# Sequence changes in a nanobody against the DUF3601 domain-containing protein of *Sphingobium yanoikuyae*

The target is the DUF3601 domain-containing protein from *Sphingobium yanoikuyae*.

Target sequence: MAANRRYMVVSEFVDFDGHVHREGEAWTFLGASYLPYDDGQSLFVSPDGKSEWHIRLQWRPDAQGHILDHFERYVQLEEVG

Starting design, a nanobody (VHH) numbered sequentially along the chain shown: QVQLVESGGGVVQPGRSLRLSCAASGSTSDIYEEGWYRQAPGKQRELVASINVNTDRKNYADSVKGRFTISRDNSKNTMYLQMNSLKPEDTAVYYCYAEVYTLDDYSRPKSVLYWGQGTQVTVSS

Structure prediction before any mutation:
Amino acid sequence: MAANRRYMVVSEFVDFDGHVHREGEAWTFLGASYLPYDDGQSLFVSPDGKSEWHIRLQWRPDAQGHILDHFERYVQLEEVG
Amino acid sequence: QVQLVESGGGVVQPGRSLRLSCAASGSTSDIYEEGWYRQAPGKQRELVASINVNTDRKNYADSVKGRFTISRDNSKNTMYLQMNSLKPEDTAVYYCYAEVYTLDDYSRPKSVLYWGQGTQVTVSS
């Protein structure tokens, strides 16, 4: 994902905190951070340019590994126009 | 809304210590986690330490375990990061953060981050 680009959820997923990201949810990608001890992948996003959301995913088969391995099936660059 | 103000950064030689402070104000009752990230030029943000506000459970990056200690003073609504045995690779802007559970426009839960302004820590000879 590229910073300061707008993305949209195209297939629903549930993050590490149990929060649901439904098809049509959109935000600007701000950056990511890998959390080594927990195999954690943090995504920092802004839905409105004013607030910042933290989306946590985990690189594990019993967590969000499937989502992270196929991330383009869940989140895609929002088309202009 | 939550406002965070950091202090305590500076320039020090390797092996020395610094203590960072983060004072929180505003709607602080909704905070469930606080901590510190750092960011060096050209790198992504790195979690340094966190503390769960309710359980006092603490987490540290492997690179700082045994050298850094996170703590809170609830009477001052202030969080601290004690940084001992500083190394050149600890050079970064250090940001305190607070994390709040909130609801979006559709009443769906989201984790919202509030950040301090950042304080520079430089470790060089």
């Amino acid at each position: 994902m590229a910073a300061n680009r707008r993305y949209m959820v195209v297939s629903e997923f549930v993050d590490f905190d149990g929060h649901v990201h439904r098809e049509g949810e959109a935000w600007t990608f701000l950056g990511a951070s890998y959390l080594p001890y927990d195999d954690g992948q943090s995504l920092f996003v802004s839905p409105d340019g004013k607030s910042e959301w933290h989306i946590r995913l985990q690189w594990r088969p019993d967590a969000q590994g499937h989502i992270l391995d196929h991330f383009e099936r869940y989140v895609q660059l929002e088309e202009v126009g | 809304q939550v406002q965070l103000v950091e202090s305590g950064g500076g320039v020090v030689q390797p092996g020395r210590s610094l203590r960072l402070s983060c004072a929180a104000s505003g709607s602080t009752s909704d905070i469930y986690e606080e901590g510190w990230y750092r960011q060096a030029p050209g790198k992504q943000r790195e979690l340094v330490a966190s503390i769960n506000v309710n359980t006092d459970r603490k987490n540290y990056a492997d690179s700082v375990k045994g050298r850094f200690t996170i703590s809170r003073d609830n009477s001052k609504n202030t969080m601290y990061l004690q940084m001992n045995s500083l190394k050149p690779e600890d050079t970064a802007v250090y940001y305190c953060y607070a994390e709040v559970y909130t609801l979006d426009d559709y009443s769906r839960p989201k984790s919202v981050l509030y950040w301090g302004q950042g304080t520079q820590v430089t470790v060089s000879s």

Every structure and binding outcome described here is the output of a structure prediction model, not a laboratory measurement.

## 1. Tyr32Lys + Ser111Gln

The mutant Tyr32Lys + Ser111Gln ranks far lower than the starting design, which remains the working design. In CDR1, the binder's Tyr32 hydrogen-bonds to the target's Arg56. In CDR3, Ser111 pairs backbone to backbone with the target's His54. With both residues changed, the model finds no placement it trusts. One likely contribution is that Lys32 brings positive charge towards Arg56, which is also positive, but the pair does not show which change matters more.

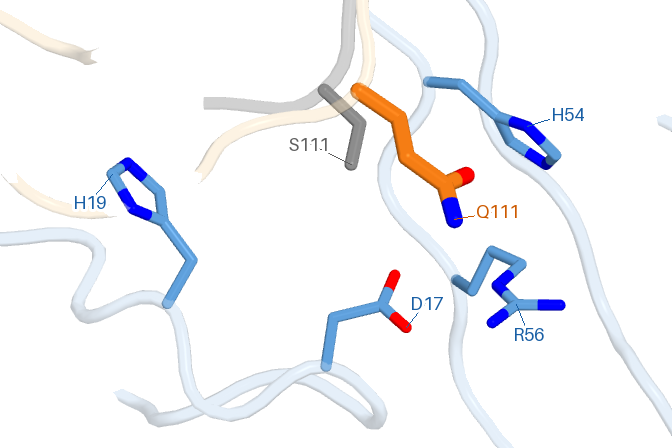
Close-up of Ser111Gln, with the old side chain in gray, the new one in orange and the target's Asp17, His19, His54 and Arg56 in blue. Dashes in these pictures mark polar contacts in a single prediction; the discussion ignores those that don't recur across predictions.

## 2. Lys110Arg

The mutant Lys110Arg scores above the starting design and becomes the working design. Lys110, in CDR3, forms a salt bridge with the target's Glu25, hydrogen-bonds to the backbone of Val20 and packs against His21 and Trp53. Arg110 retains the salt bridge, the bond to Val20 and the Trp53 contact, while the His21 contact drops out. Arginine keeps the positive charge that Glu25 calls for, and its larger, flatter end group probably suits this polar and aromatic surroundings slightly differently; the contact list itself shows no gain.

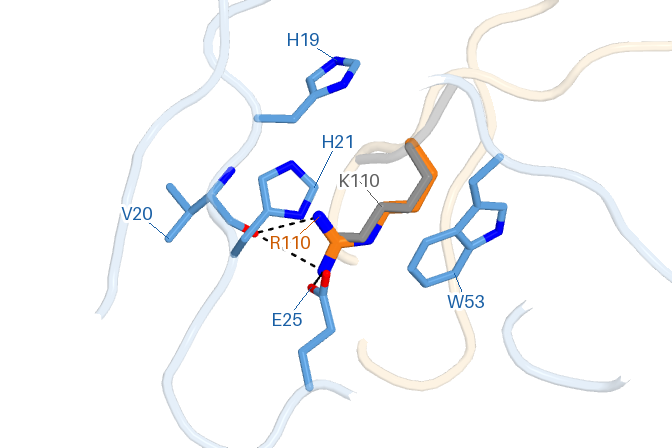
Close-up of Lys110Arg with the target's His19, Val20, His21, Glu25 and Trp53.

## 3. Leu113Arg

Leu113Arg is predicted to be severely damaging, so the working design keeps leucine. Near the end of CDR3, Leu113 packs against the target's Phe44, Glu52 and His54, and its backbone bonds to that of Glu52. Once arginine replaces it, the predicted pose is no longer reliable. The change gives up a greasy side chain beside Phe44, which may be costly here, even though Glu52 could in principle welcome a positive charge.

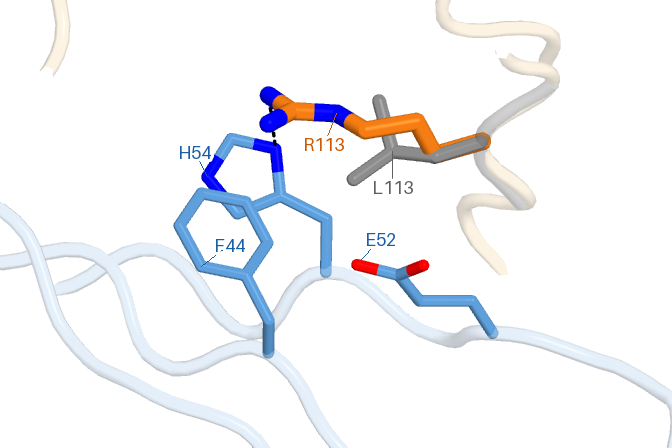
Close-up of Leu113Arg with the target's Phe44, Glu52 and His54.

## 4. Glu99Tyr + Arg110Glu

By the model, the mutant Glu99Tyr + Arg110Glu is much less likely to bind than the working design, which stands. Both changes fall on charged CDR3 residues. Glu99 forms a salt bridge with the target's Arg56 and also bonds to and packs on His54; Arg110 forms its salt bridge with Glu25. Tyr99 cannot supply the negative charge, and Glu110 would set like charge against Glu25. That double loss plausibly explains why no dependable complex is predicted, though the two effects cannot be separated.

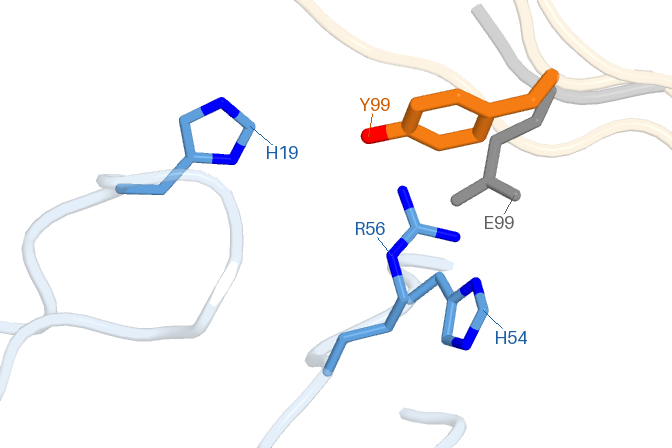
Close-up of Glu99Tyr, laid onto the earlier design's pose, with the target's His19, His54 and Arg56.

## 5. Val100Arg

Val100Arg is predicted to be tolerated: it ranks level with the working design, which is left unchanged. Although Val100 belongs to CDR3, it makes no lasting contact with the target, and neither does Arg100. A swap from a greasy to a charged side chain probably matters little where nothing on the target meets it.

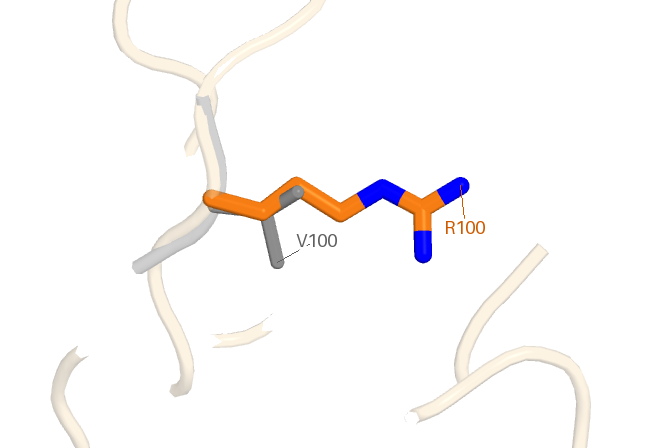
Close-up of Val100Arg, with no target residue close enough to be drawn.

## 6. Leu113Tyr

The mutant Leu113Tyr falls far below the working design, and leucine is kept. The residue being replaced sits against the target's Phe44, Glu52 and His54. Tyrosine is aromatic and might seem a match for Phe44, yet the model cannot place this mutant with confidence. The extra bulk may be more than this part of the interface can take.

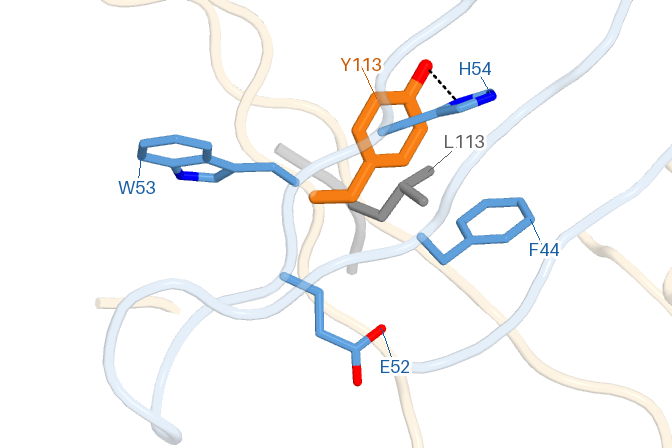
Close-up of Leu113Tyr with the target's Phe44, Glu52, Trp53 and His54.

## 7. Pro109Thr

Pro109Thr scores below the working design and is not carried forward. Pro109 packs on the target's His19 from CDR3, and Thr109 still does so. What disappears is a contact elsewhere in the loop, between the binder's Asp104 and the target's Trp53. Proline is the more rigid residue, so the change may loosen the loop, but this is an inference from one lost contact.

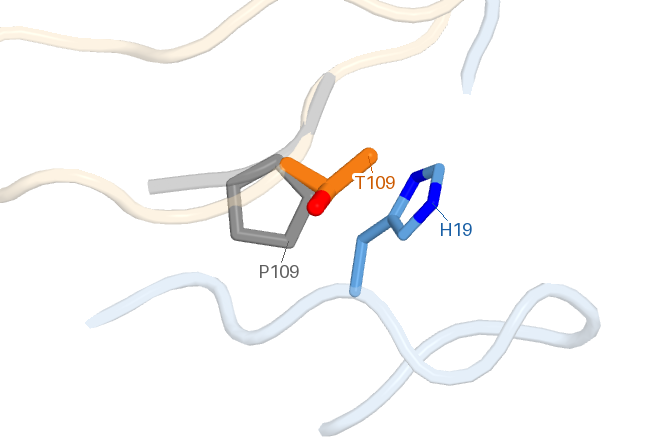
Close-up of Pro109Thr with the target's His19.

## 8. Arg108Gln + Ser111Leu + Val112Asp + Leu113Met

The mutant Arg108Gln + Ser111Leu + Val112Asp + Leu113Met ranks far lower, and the working design is retained. Arg108 packs on the target's Arg22 despite their like charges, Ser111 holds its backbone bond to His54, Val112 lies only at the edge of Glu52 and Trp53, and Leu113 packs on Phe44, Glu52 and His54. The model gives no trustworthy arrangement for the mutant. Asp112 would bring negative charge near Glu52, a plausible liability, but four simultaneous changes leave the cause open.

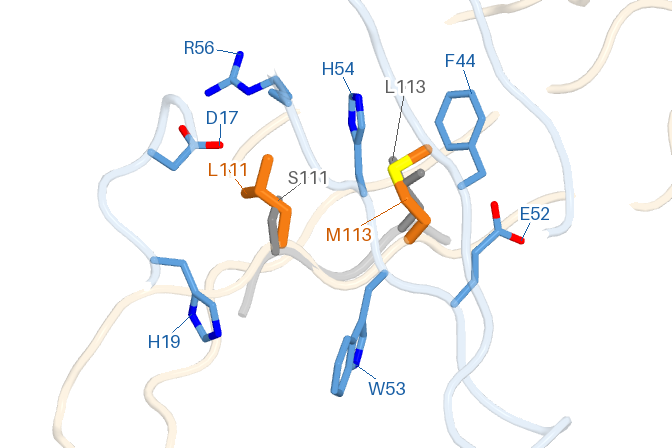
Close-up of Ser111Leu and Leu113Met with the target's Asp17, His19, Phe44, Glu52, Trp53, His54 and Arg56.

## 9. Thr102Gly + Leu103Tyr + Arg108Ala + Leu113Arg

The mutant Thr102Gly + Leu103Tyr + Arg108Ala + Leu113Arg is predicted to be advantageous, and all four changes enter the working design. Residues 102 and 103 touch nothing on the target before or after. Ala108 makes only slight contact with Arg22, whereas Arg113 packs on Phe44 and Glu52, keeps the backbone bond to Glu52 and adds a hydrogen bond to His54. Arg110 also regains its His21 contact. Against this, Tyr32 loses its bond to Arg56, Tyr37 its contact with Phe44, and Arg45 its salt bridge with Glu52.

Arg113 alone was damaging in the earlier background, so its companions must matter. Removing the like charge between Arg108 and Arg22 may help, but no mutant isolates that effect.

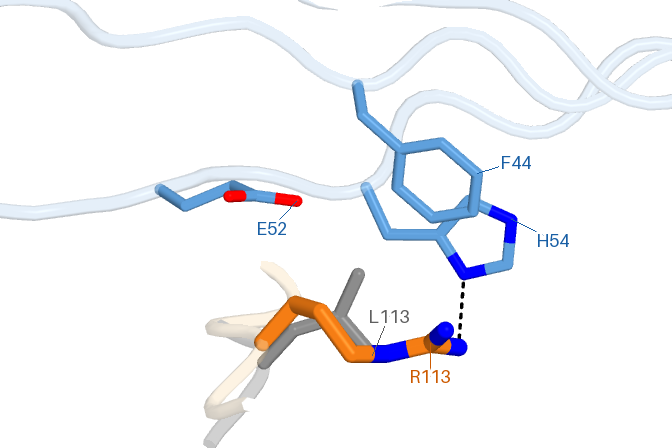
Close-up of Leu113Arg with the target's Phe44, Glu52 and His54.

## 10. Asp56Gly

Asp56Gly makes next to no difference to the predicted ranking, and the working design keeps aspartate. Residue 56 lies in CDR2 and has no stable contact with the target in either form. Losing its charge and side chain therefore appears to cost nothing at the interface.

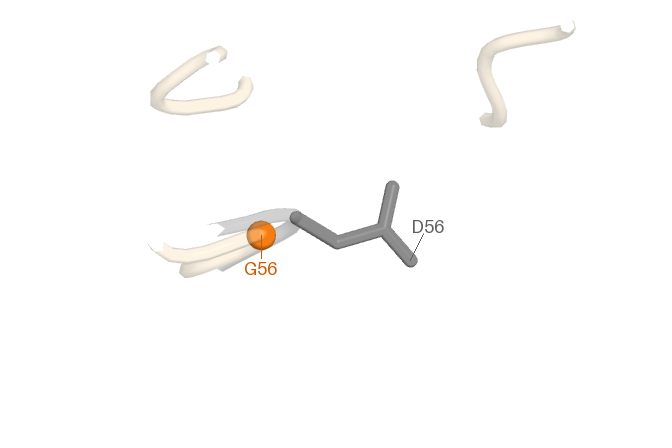
Close-up of Asp56Gly, with no target residue close enough to be drawn.

## 11. Ser111Leu

By the model, Ser111Leu is far less likely to bind, so serine stays in the working design. Leu111 preserves the backbone bond to the target's His54 and even packs on Asp17, His54 and Arg56. The binder shifts, however: Asp104 loses Trp53 and Pro109 loses His19, while Ala108 and Arg110 pick up new contacts around Gly18 and His19. A large greasy side chain among polar and charged residues is probably a poor fit, and its added contacts do not compensate.

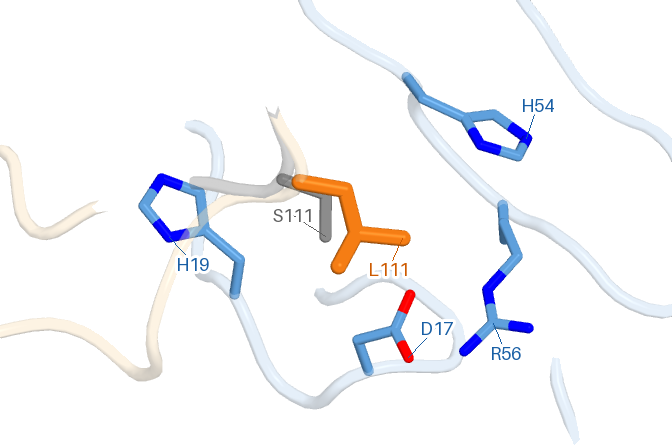
Close-up of Ser111Leu with the target's Asp17, His19, His54 and Arg56.

## 12. Arg110Trp

Arg110Trp ranks far below the working design, which keeps arginine. Arg110 holds the salt bridge with the target's Glu25, bonds to the backbone of Val20 and packs on His21 and Trp53. Tryptophan could offer aromatic packing but carries no charge for Glu25. That loss likely weighs heavily, as the model is left without a convincing pose.

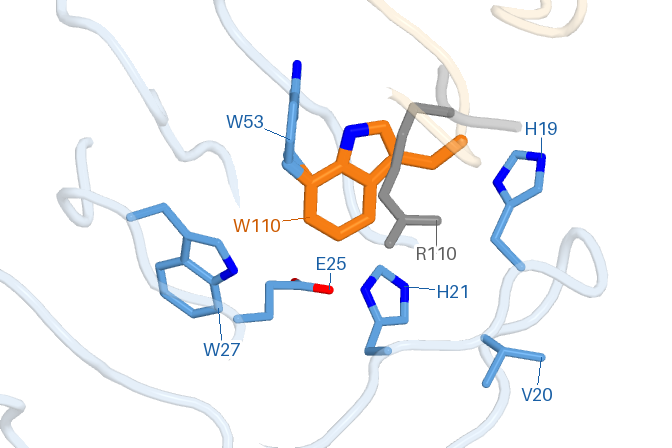
Close-up of Arg110Trp with the target's His19, Val20, His21, Glu25, Trp27 and Trp53.

## 13. Asp104Tyr + Ser111His

The mutant Asp104Tyr + Ser111His is predicted to be strongly damaging, and neither change is kept. Asp104 packs on the target's Trp53 while sitting near Glu25, which shares its negative charge; Ser111 pairs with His54 through the backbone. Tyr104 would relieve the charge clash, yet the predicted complex becomes uncertain. The larger side chain at 111 may be the obstacle, though the pair cannot prove it.

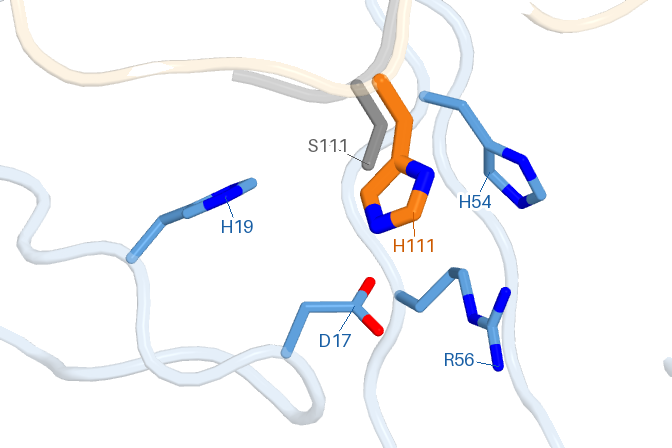
Close-up of Ser111His with the target's Asp17, His19, His54 and Arg56.

## 14. Val100Arg + Ser107Gly

The mutant Val100Arg + Ser107Gly ranks higher, and both changes join the working design. Neither residue has a stable contact with the target before or after, so the interface does not explain the gain. Val100Arg was neutral by itself in an earlier background, which leaves Gly107, the combination or the altered background as possible sources. An effect on the shape of CDR3 is conceivable, since glycine is flexible, but it remains a guess.

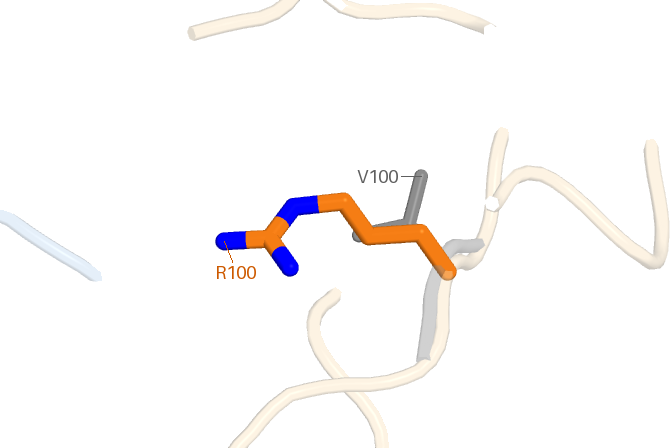
Close-up of Val100Arg, with no target residue close enough to be drawn.

## 15. Asp104Leu + Ser111Glu

The mutant Asp104Leu + Ser111Glu scores far below the working design, which is unchanged. Leu104 removes the like charge facing the target's Glu25, but Glu111 adds a larger, negatively charged side chain where serine sits beside His54. No firm pose results. The new charge and bulk at 111 are plausible causes, with the part played by Leu104 unresolved.

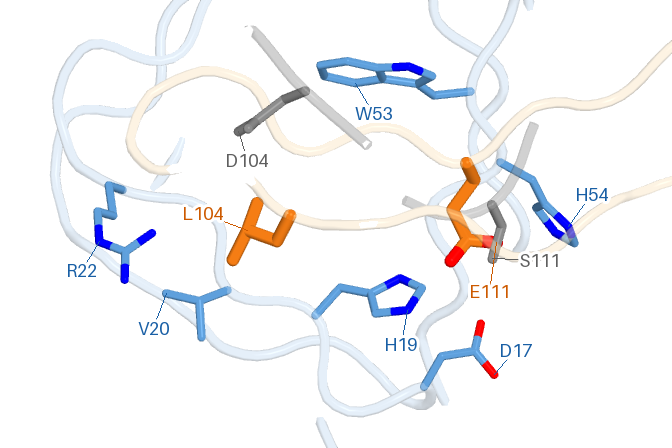
Close-up of Ser111Glu and Asp104Leu, laid onto the earlier design's pose, with the target's Asp17, His19, Val20, Arg22, Trp53 and His54.

## 16. Asp104Thr + Ser111Thr

The mutant Asp104Thr + Ser111Thr ranks lower, and the working design keeps Asp104 and Ser111. Here the pose survives: Thr104 still packs on the target's Trp53, and Thr111 keeps the backbone bond to His54 while adding side-chain packing on it. The like charge near Glu25 is gone too. The listed contacts thus look at least as good as before and do not account for the drop.

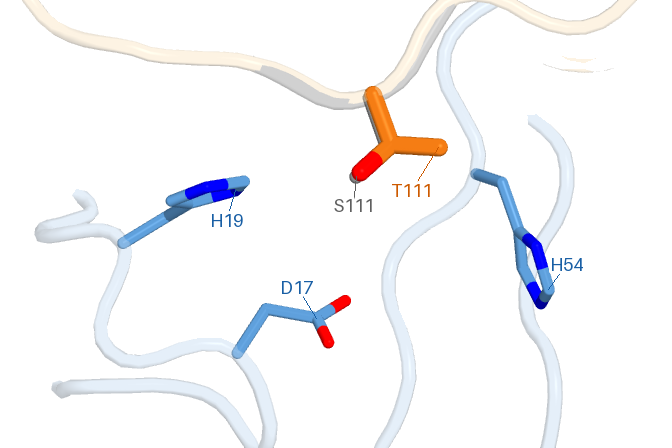
Close-up of Ser111Thr with the target's Asp17, His19 and His54.

## 17. Ala108Val + Arg110Pro

By the model, the mutant Ala108Val + Arg110Pro is much less likely to bind, and the working design stays as it is. Ala108 has no lasting target contact, whereas Arg110 bonds to Val20's backbone, pairs with Glu25 and packs on His21 and Trp53. Proline offers neither charge nor a long polar side chain, which probably explains much of the collapse in confidence, although Val108 may contribute.

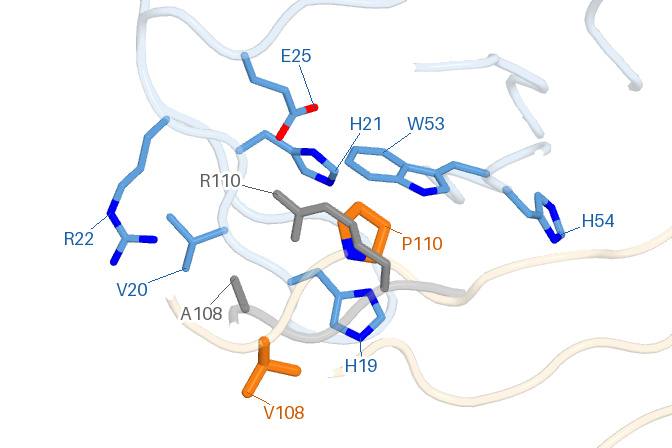
Close-up of Arg110Pro and Ala108Val with the target's His19, Val20, His21, Arg22, Glu25, Trp53 and His54.

## 18. Ala108Val + Ser111Asn

The mutant Ala108Val + Ser111Asn is predicted to be damaging, though less so than the preceding pair, and is set aside. Asn111 keeps the backbone bond to the target's His54, packs on it, and adds side-chain hydrogen bonds to Asp17 and to His54's backbone. Val108 only grazes Val20. Meanwhile Arg110 loses its packing on His21. The new polar contacts evidently do not secure a better ranking, and the contacts give no clear reason.

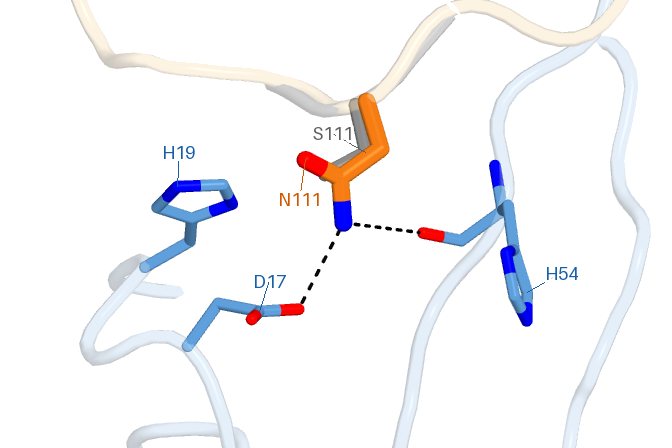
Close-up of Ser111Asn with the target's Asp17, His19 and His54.

## 19. Glu99Ile + Ser111Pro

The mutant Glu99Ile + Ser111Pro ranks far lower, and the working design is kept. Glu99 forms the salt bridge with the target's Arg56 and bonds to His54; Ser111 contributes its backbone bond to His54. Isoleucine has no charge to offer Arg56, a likely reason for the loss of a credible pose, while proline at 111 may add to the damage.

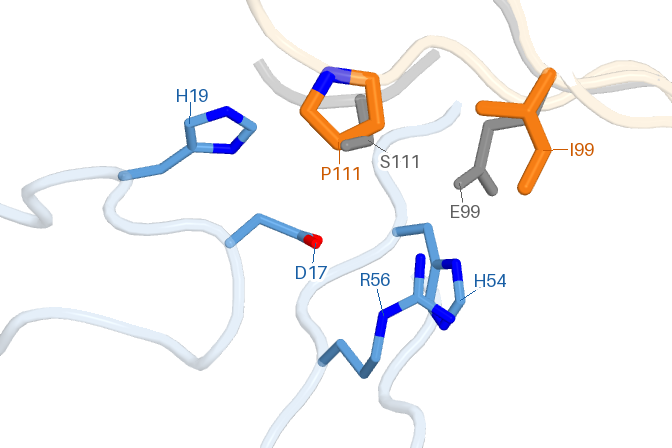
Close-up of Ser111Pro and Glu99Ile, laid onto the earlier design's pose, with the target's Asp17, His19, His54 and Arg56.

## The best design and what this target wants

The best design is the working design reached with Val100Arg + Ser107Gly. It also carries Thr102Gly, Leu103Tyr, Arg108Ala, Lys110Arg and Leu113Arg, and it ranks far above the starting design, with a confidently predicted interface.

Final design: QVQLVESGGGVVQPGRSLRLSCAASGSTSDIYEEGWYRQAPGKQRELVASINVNTDRKNYADSVKGRFTISRDNSKNTMYLQMNSLKPEDTAVYYCYAERYGYDDYGAPRSVRYWGQGTQVTVSS

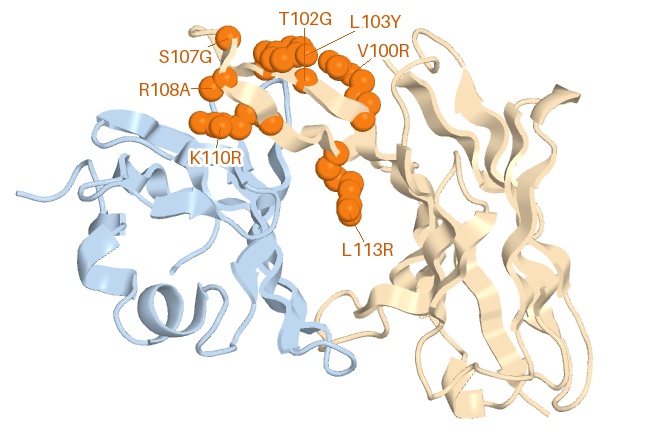
The whole final complex, with the target in pale blue, the binder in pale orange and the side chains that differ from the start as orange spheres.

The predictions favor a CDR3 that matches the target's charges. Position 110 wants a long, positively charged side chain for Glu25, with arginine ahead of lysine; tryptophan fails alone, and glutamate and proline fail in pairs. Position 99 appears to want a negative charge for Arg56, although tyrosine and isoleucine were tried only alongside other changes.

Position 111 favors small, polar serine beside His54. Leucine alone is damaging, and every other replacement, tried in combination, ranks lower, even when it adds contacts. Proline is preferred over threonine at 109, against His19.

Position 113 depends on its surroundings. Leucine serves the earlier design, where tyrosine and arginine each fail alone, yet arginine succeeds together with Gly102, Tyr103 and Ala108. At 108, alanine belongs to that successful group, and valine appears only in lower-ranked pairs. Aspartate at 104 is best left in place for now: its replacements all rank lower, but always with a change at 111.

Positions 56 and 100 lie away from the target and tolerate change, so they offer little direct leverage. The framework residues Tyr37, Arg45, Leu47 and Trp115 also support the predicted interface, against Phe44, Ser33, Leu35 and Glu52, but were never varied. Above all, the predictions advise against losing the charge partners of Glu25 and Arg56, placing bulk at 111, or judging a mutant by its number of contacts alone.